This note concerns an antibody Fv, made of VH and VL, modelled against a putative anti-sigma-factor antagonist from Mycobacteriaceae. Everything said here about structure and binding is computed, and nothing has been measured. Residues are numbered sequentially along each chain.

Target sequence: MCRQLATVVTVDGVIDEINLDRLTALALRFVIPEKPYILDLSHVESFATHAVSLLSAIDERCYHRDVEWALIAGEPVRRALQNCTMTFPLADSVPDAMHEFAERLEERRRLLPLLTKKTA

Starting design: VH: EVQLVQSGAEVKKPGESLKISCKGSGYSITDSYIGWVRQMPGEGLEWLGIIYPGLGLTKYSPSFQGQVTISVDKSINTAYLHWSSLKASDTAMYFCARDLTSYPGGGHRQLGFDPWGQGTLVTVSS VL: EIQMTQSPSTLSASVGDRVTITCRASQSISSSLAWYQQKPGKAPKLLIYKASTLQSGVPSRFSASGSGTEFTLTISGLQPDDFATYYCQQILLYPLAFGQGTKVEIK

Structure prediction before any mutation:
């Protein structure tokens, strides 16, 4: 049965100094153990260079919680990443990221049969 | 099976242009980063730069900025390393490698490079 | 940029020995470190990622540990096939620098 395999957090519009801290706090709350995370910024219209701190915060939270995550970057975010020294797990689209997380779950089921026992 | 197959060895003279290739097999190169690594004769590994073909995002080592160009042709699943004017100091082995820190559809930043191409030896002499 | 320093530059050991290679980062990289093995004339091979996780197909005699600025790769029970050069690489910040390498020679 197909289920939502990942938490998807979508941000539209502008990420600036006024909303950055609140958006970061909200986005961090959705990093849930044992569930992949997708940060969809593909519809962000404006993204300041210092707003990469949102990405760093998500990456750090995901690292400490052992959560796989993907970043969907539109043009403004891609421009900010050109000047950024940190590495991030990029995907082209939400469907692509979902597909890859589904593939990894199926691979884990083949290697770790106990994961397939958790039903009902 | 995911493989990266590089173009063959090159013998060139200073001032000539050169484009060497790295073709992906068993996956689409638009799904991950491709990195380039140089190894001068008898020396260690040097990271040259990286491209995320799906987004056109590129990064270069400061030491190589402006000396080489990394590009991709998605239609033939191939990445390139290009010199407009070779120097004798460009003599080295050049590897491409898939960057697992950006697994298609996400992941963790800590996965490293796997697989690597077999390498392309570039010799530049007068 | 982050500088990666390996020690020793060269070591000689006998089959069966336990060898340890150290990698130090100029600033904290958490666990964002990979280890590679390279044999003469060949491409590097990924051994370890996330500072301590063995890549699939790598023999269990390889292990690694560390976090922050100090990292080690250990080969317990050195085999003839382990004669190679080993590199660490930090993957936290561009440029993704390698250590200068450690050549393991078998006596």
């Amino acid at each position: 049965m197909c289920r939502q395999l990942a938490t998807v957090v979508t941000v539209d519009g502008v990420i600036d100094e006024i909303n950055l801290d609140r958006l970061t706090a909200l986005a961090l709350r959705f990093v849930i153990p044992e569930k992949p995370y997708i940060l969809d910024l593909s519809h962000v219209e404006s993204f300041a260079t210092h707003a990469v701190s949102l990405l760093s915060a998500i990456d750090e939270r995901c690292y400490h919680r052992d959560v796989e995550w993907a970043l969907i970057a539109g043009e403004p975010v891609r421009r900010a990443l050109q000047n950024c020294t940190m590495t991030f797990p990029l995907a082209d689209s939400v469907p692509d990221a979902m597909h890859e997380f589904a593939e990894r779950l199926e691979e884990r089921r083949r290697l770790l049969p106990l994961l397939t026992k958790k039903t009902a | 099976e995911v493989q990266l197959v590089q173009s063959g060895a090159e013998v060139k003279k200073p001032g000539e242009s050169l484009k060497i290739s790295c073709k992906g097999s068993g996956y689409s190169i638009t799904d991950s980063y491709i990195g380039w690594v140089r190894q001068m004769p008898g020396e260690g590994l040097e990271w040259l730069g990286i491209i995320y073909p799906g987004l056109g995002l590129t990064k270069y080592s400061p030491s190589f900025q402006g000396q080489v160009t990394i590009s991709v042709d998605k239609s033939i699943n191939t990445a390139y390393l290009h010199w407009s004017s070779l120097k004798a100091s460009d003599t080295a082995m050049y590897f491409c490698a898939r960057d697992l820190t950006s697994y298609p559809g996400g992941g963790h930043r800590q996965l490293g490079f796997d697989p690597w191409g077999q390498g392309t030896l570039v010799t530049v002499s007068s | 940029e982050i500088q990666m320093t390996q020690s020793p530059s060269t070591l000689s050991a006998s089959v069966g020995d336990r060898v340890t290679i150290t990698c130090r980062a100029s600033q904290s990289i958490s666990s964002s470190l990979a280890w590679y093995q390279q044999k003469p004339g060949k491409a590097p091979k990924l051994l370890i990622y996330k500072a301590s996780t063995l890549q699939s197909g790598v023999p269990s005699r390889f292990s690694a540990s560390g976090s922050g600025t100090e990292f080690t790769l250990t080969i317990s029970g050195l085999q003839p096939d382990d004669f190679a050069t080993y590199y660490c690489q930090q993957i936290l910040l561009y440029p993704l620098a390698f250590g200068q390498g450690t050549k393991v020679e078998i006596k």

The chemical problem is a mixed surface. The target offers a greasy patch around L81, F88, P89 and L90, and a loop from C84 to S93 with exposed backbone. Around these lie many acids (D59, E60, E68, D92, D96, E100) and two bases, R78 and R104. A binder must cover the grease, satisfy the loop's backbone and match the charges.

In the starting model, VH CDR-H2 covers much of this surface. Y52 and L55 pack on L90, L57 packs on L81 and Q82, and the K59 side chain hydrogen-bonds to the backbone of L81, Q82 and C84. In CDR-H3, R109 forms a salt bridge with D59. VL CDR-L3 runs along the loop, with backbone hydrogen bonds from I91, L92 and Y94 to T85 and T87, while S31 in CDR-L1 hydrogen-bonds to Y63.

**Round 1: VH S102L and G105V**

Two CDR-H3 mutations, S102L and G105V in VH, are made together, and computed binding goes down. In the starting design S102 has no steady contact with the target, and G105 only grazes target L90 and E100. Both mutations replace a small residue with a bulkier, greasy one. The new pose is too uncertain to show where L102 and V105 settle, so a poor fit for the added bulk is only a possibility, and neither mutation can be blamed separately. The starting design carries forward.

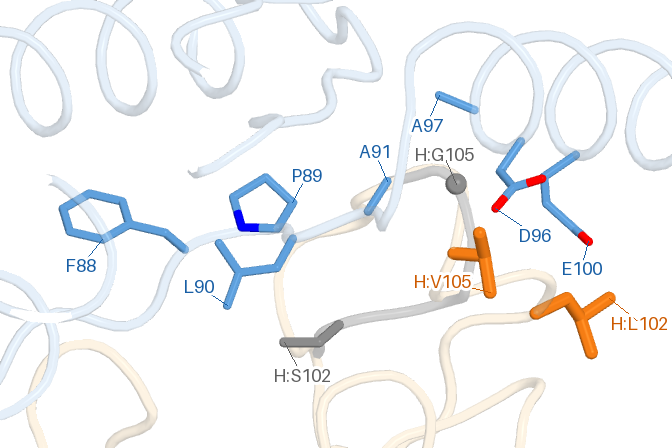
Close-up of VH S102L and G105V near target F88, P89, L90, A91, D96, A97 and E100, with the old side chains in gray, the new ones in orange and the target's residues in blue. Dashes in these pictures mark polar contacts in a single prediction; the text follows the consensus of the predictions, so the two can differ.

**Round 2: VH Y52F, L55S and K59Y, with VL S31L**

This round combines Y52F, L55S and K59Y in CDR-H2 of VH with S31L in CDR-L1 of VL. Computed binding goes down again. All four positions touch the target beforehand: Y52 hydrogen-bonds to the backbone of L90 and packs on it, L55 packs on R78 and L90, K59 reaches the backbone of L81, Q82 and C84, and S31 hydrogen-bonds to Y63. The new contacts cannot be read with confidence. A likely factor is that F lacks the hydroxyl of Y, S lacks the greasy bulk of L, and the L side chain cannot hydrogen-bond, but the round does not separate the four. The starting design is still the best design so far.

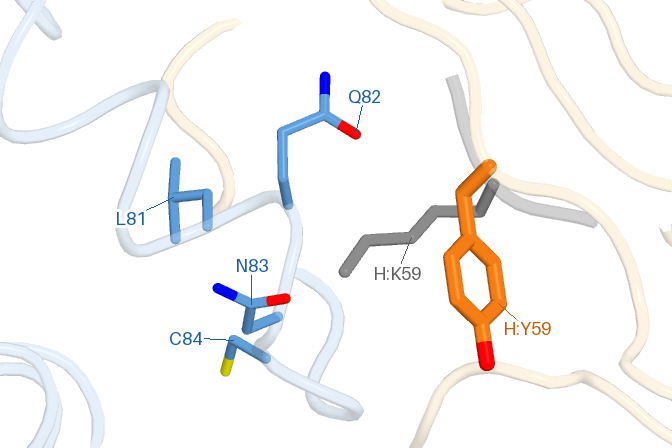
Close-up of VH K59Y near target L81, Q82, N83 and C84, with the variant laid onto the earlier design's pose.

**Round 3: VL L96F**

With the single mutation L96F, in CDR-L3 of VL, computed binding goes down. L96 sits at the edge of the interface and makes only slight contact with target T87. F is larger and aromatic, and may be harder to accommodate here, but the model gives no dependable placement for it. So little contact is at stake beforehand that the interface does not explain the drop. The mutation is not kept.

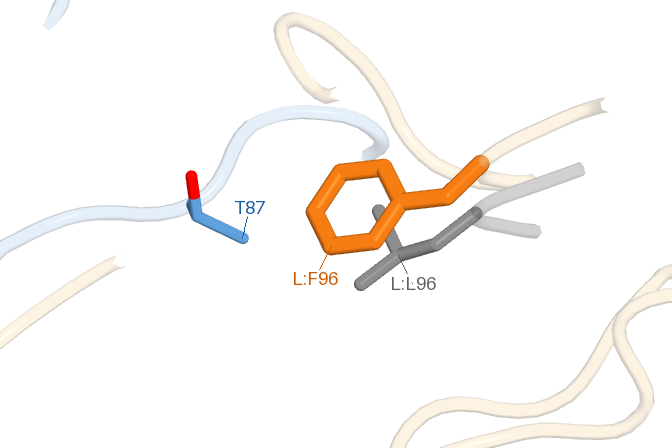
Close-up of VL L96F near target T87.

**Round 4: VH H108G**

H108G, in CDR-H3 of VH, sends computed binding up. H108 hardly meets the target, brushing D66, and G108 makes an equally slight contact with P89. The clearer change is in CDR-H2, where the backbone of L55 now hydrogen-bonds to R78. Removing the side chain may let the loop settle differently, though the contacts do not prove it. The design with G108 becomes the best design so far.

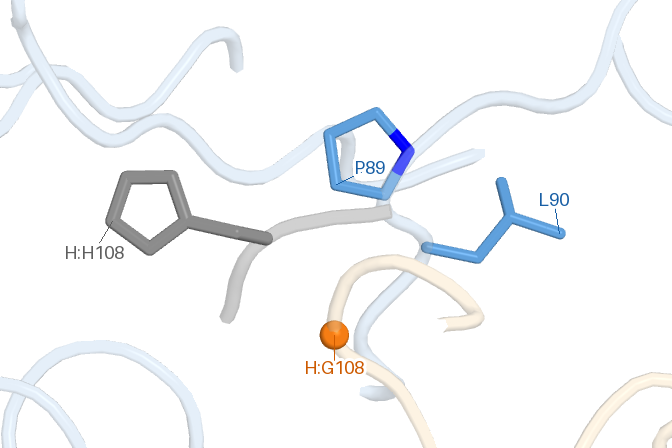
Close-up of VH H108G near target P89 and L90, with the old binder laid onto the new pose.

**Round 5: VH T58S and VL S31N**

T58S in CDR-H2 of VH is paired with S31N in CDR-L1 of VL, and computed binding goes up. At VH 58 little changes, since both T and S lightly touch Q82. At VL 31, S has only a slight contact with Y63 in the current model, whereas N packs on it; the larger polar side chain plausibly helps. Elsewhere in VH, G56 gains a backbone hydrogen bond to Q82, G105 gains a backbone-to-backbone one with D92, and R109 gains one to T87, while Y52 loses its hydrogen bonds to D92. The two mutations are not tested apart, so the credit stays shared. Both carry forward.

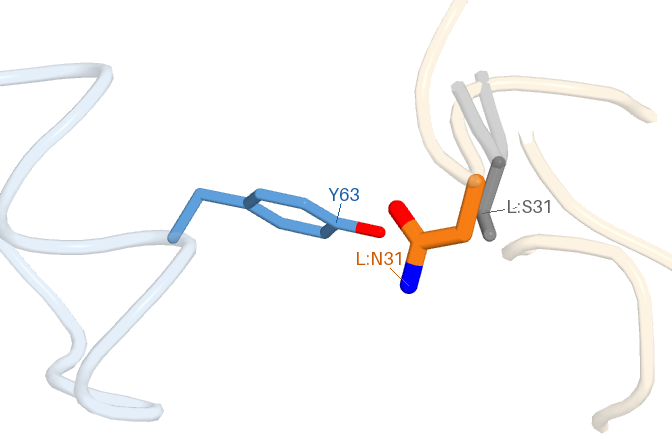
Close-up of VL S31N near target Y63.

**Round 6: VH S58I**

Swapping the new S58 of VH for I leaves computed binding about level. Both side chains only graze Q82, so this edge of CDR-H2 seems indifferent to the change from polar to greasy. The backbone hydrogen bond between VH G105 and D92 disappears from the model, with no clear effect on the outcome. S58 stays in the best design so far.

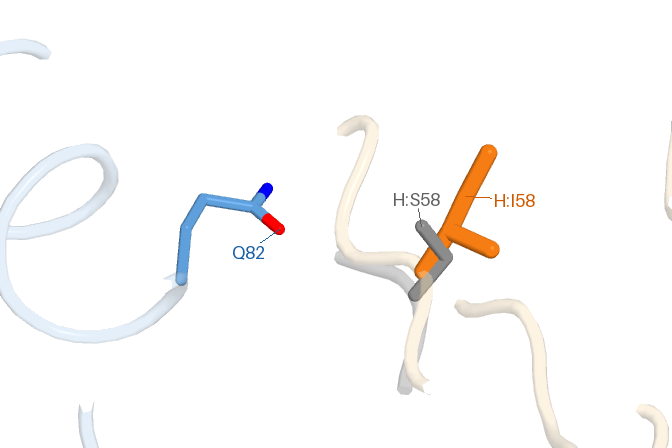
Close-up of VH S58I near target Q82.

**Round 7: VL S30R**

S30R, in CDR-L1 of VL, makes computed binding go up. S30 already packs on target Y63. R30 keeps that packing and adds a salt bridge with D59, and the natural inference is that a positive charge suits this acidic corner, where E60 also lies. There are losses too: the VH G56 backbone hydrogen bond to Q82, the packing of VL N31 on Y63, and that of VL L93 on T85. They do not outweigh the gain, and R30 is carried forward.

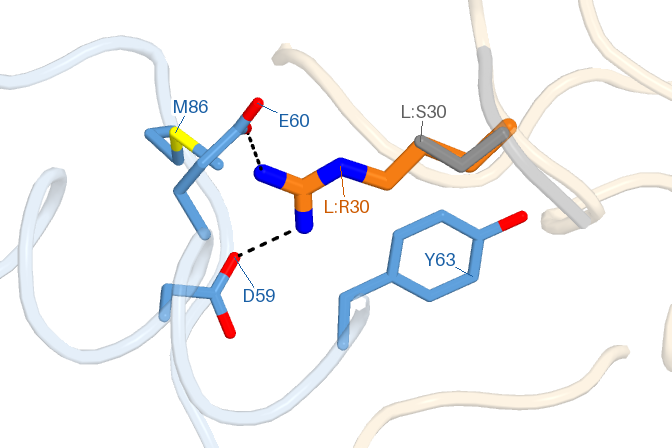
Close-up of VL S30R near target D59, E60, Y63 and M86.

**Round 8: VH Y103G**

For Y103G, in CDR-H3 of VH, computed binding is about unchanged. Y103 packs on target E100, and G103 barely reaches it. An aromatic ring lying against an acid may earn little here, which would explain why its removal costs so little. Y103 stays for now, since the mutation offers no gain.

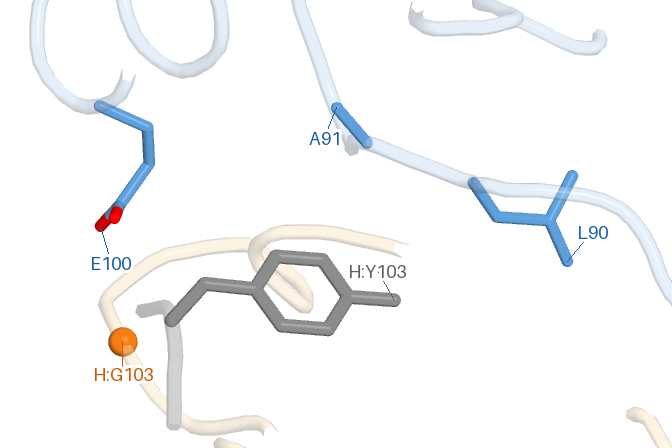
Close-up of VH Y103G near target L90, A91 and E100.

**Round 9: VL R30G**

R30G in VL tests the same CDR-L1 position as round 7, and computed binding goes down. The salt bridge with D59 vanishes, and the packing on Y63 shrinks to a slight touch. VH G56 and S58 both gain backbone hydrogen bonds to Q82, yet these do not compensate. Across the three residues tried at VL 30, R fares better than either S or G, which fits a role for its charge and length. R30 remains.

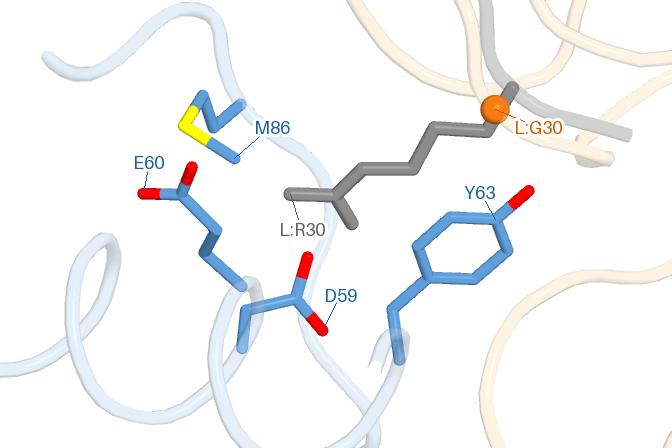
Close-up of VL R30G near target D59, E60, Y63 and M86.

**Round 10: VH G54Q**

G54Q, in CDR-H2 of VH, keeps computed binding about where it was. Both G54 and Q54 merely graze target D92, so the longer polar side chain finds no firm partner. Backbone hydrogen bonds from VH G56 and S58 to Q82 appear, and VL R30 now packs on E60 as well. Why these extra contacts bring no gain is not clear from the model. G54 is retained.

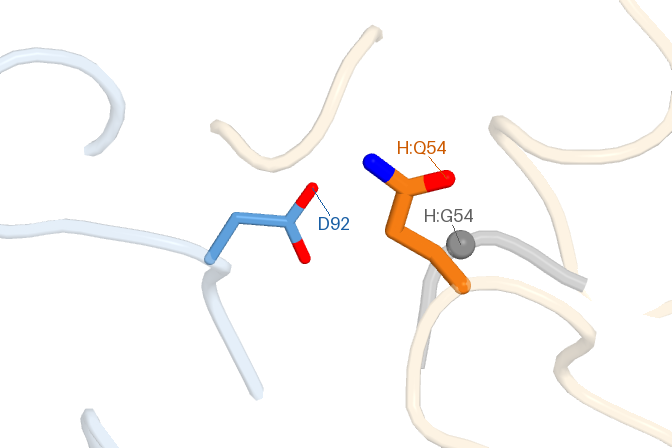
Close-up of VH G54Q near target D92.

**Round 11: VH G54S and Y103G, with VL S32Y and I91F**

Four mutations arrive together: G54S and Y103G in VH, S32Y and I91F in VL. Computed binding goes up. The most direct new contact is at VL 32 in CDR-L1, where S has no steady partner and Y both hydrogen-bonds to and packs on D59. VH S54 still only grazes D92, VL F91 keeps the backbone hydrogen bond to T87, and VH G103 forms a backbone-to-backbone hydrogen bond with L90.

Around them, VH Y33 now packs on L90 and the L55 backbone hydrogen-bonds to R78. On the debit side, the G105 bond with D92 is lost and VH D31 sits close to D92, a pairing of like charges. Y32 is a plausible contributor because its hydroxyl can bond with an acid, but nothing here isolates it. All four mutations join the best design so far.

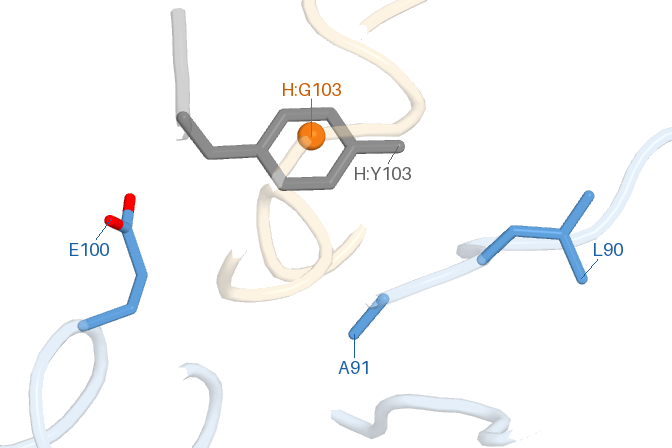
Close-up of VH Y103G near target L90, A91 and E100.

**Round 12: VH G106S and G107Y, with VL Y32F and K50I**

Here G106S and G107Y in CDR-H3 of VH are combined with Y32F and K50I in VL, and computed binding goes down. Y107 packs widely, on A70, A91, E100, F101 and R104, but the backbone hydrogen bond from G107 to R104 is gone. S106 makes only slight contacts, as G106 does, and position 50 in CDR-L2 has no steady contact either way.

VL F32 loses both the hydrogen bond to D59 and the packing on it, as expected to some extent when the hydroxyl is removed. VH Y33 also leaves L90, and the L55 backbone leaves R78. More packing at one residue does not rescue the whole, though the share of each mutation is unknown. None is kept.

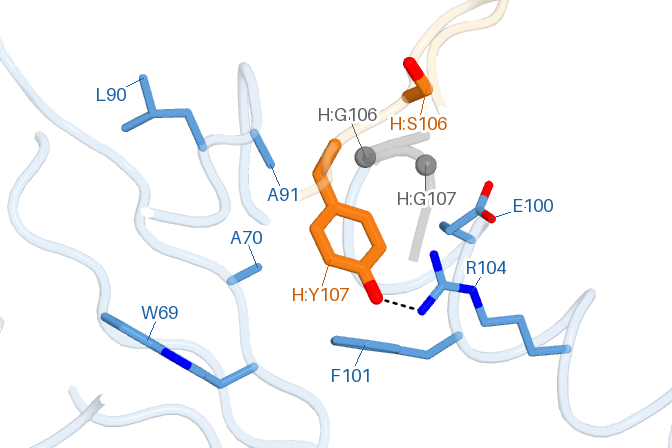
Close-up of VH G106S and G107Y near target W69, A70, L90, A91, E100, F101 and R104, with the old binder laid onto the new pose.

**Round 13: VH G103V**

G103V, in CDR-H3 of VH, leaves computed binding about even. V103 retains the backbone hydrogen bond with L90 and adds packing on A70, P89, L90, A91 and E100. In exchange, the S102 side chain loses its hydrogen bond to the backbone of L90, and the G107 backbone loses R104. The greasy gain and the polar losses may roughly cancel. G103 stays.

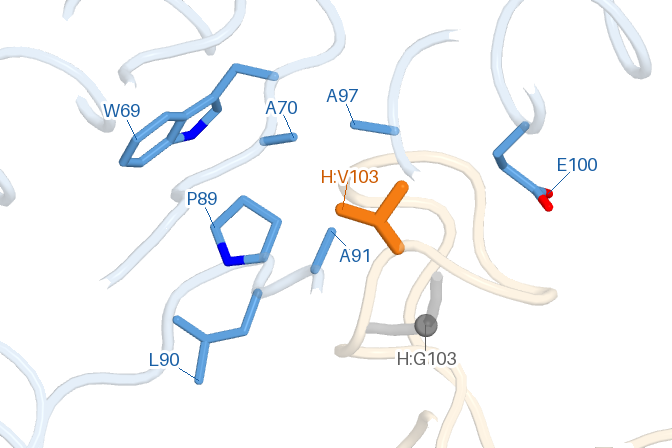
Close-up of VH G103V near target W69, A70, P89, L90, A91, A97 and E100, with the old binder laid onto the new pose.

**Round 14: VH G103L**

A larger greasy residue at the same place, G103L in VH, also gives computed binding much like that of the best design so far. L103 keeps the backbone hydrogen bond with L90 and packs on A91, A97 and E100. Part of that packing is against an acid, which may limit its worth. G103 is again retained.

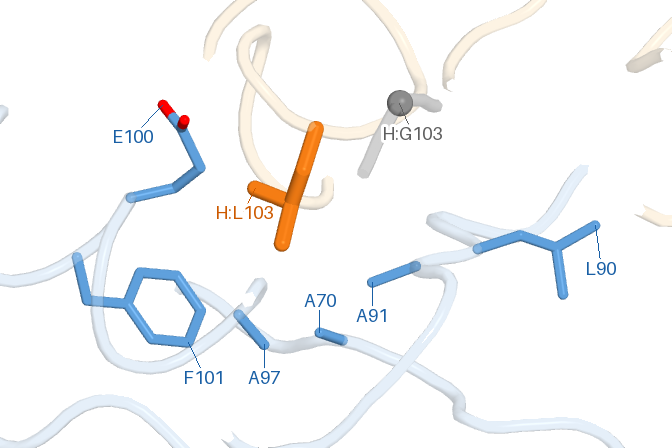
Close-up of VH G103L near target A70, L90, A91, A97, E100 and F101.

**The overall best design**

The design from round 11 remains the best overall, and its computed binding is far above that of the start. It carries G54S, T58S, Y103G and H108G in VH, and S30R, S31N, S32Y and I91F in VL.

Final design: VH: EVQLVQSGAEVKKPGESLKISCKGSGYSITDSYIGWVRQMPGEGLEWLGIIYPSLGLSKYSPSFQGQVTISVDKSINTAYLHWSSLKASDTAMYFCARDLTSGPGGGGRQLGFDPWGQGTLVTVSS VL: EIQMTQSPSTLSASVGDRVTITCRASQSIRNYLAWYQQKPGKAPKLLIYKASTLQSGVPSRFSASGSGTEFTLTISGLQPDDFATYYCQQFLLYPLAFGQGTKVEIK

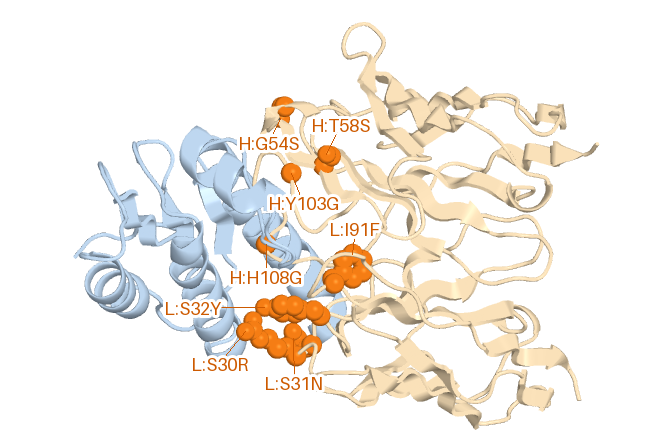
The whole final complex, with the target in pale blue, the binder in pale orange, and the side chains that differ from the start as orange spheres.

**What this target wants from a binder**

The predictions favor a positive charge facing D59. VL R30 is the best-supported case, since both S and G fare worse there, and VH R109 makes a second salt bridge with D59, though it is never varied. Beside them, a polar residue at VL 31 and Y at VL 32 look favorable, with less certainty because their mutations always come in company.

In CDR-H2, the final model relies on L55 and L57 for greasy packing, Y52 for a hydrogen bond to D92, and K59 for the backbone of L81, Q82 and C84. Changing 52, 55 and 59 together, along with VL 31, goes badly, so keeping them is the cautious choice. In CDR-L3, residues 91 to 94 serve the loop largely through backbone hydrogen bonds to T85 and T87, and L is preferred to F at VL 96.

VH 103 tolerates Y, G, V or L with little change, and VH 58 accepts S or I. G is favored over H at VH 108. Bulk at VH 105, 106 and 107 deserves caution, though it is tested only in combinations. The closeness of VH D31 to D92 is an unresolved weakness, because like charges repel. Overall, the predictions reward matched charge and preserved backbone bonding more reliably than added bulk.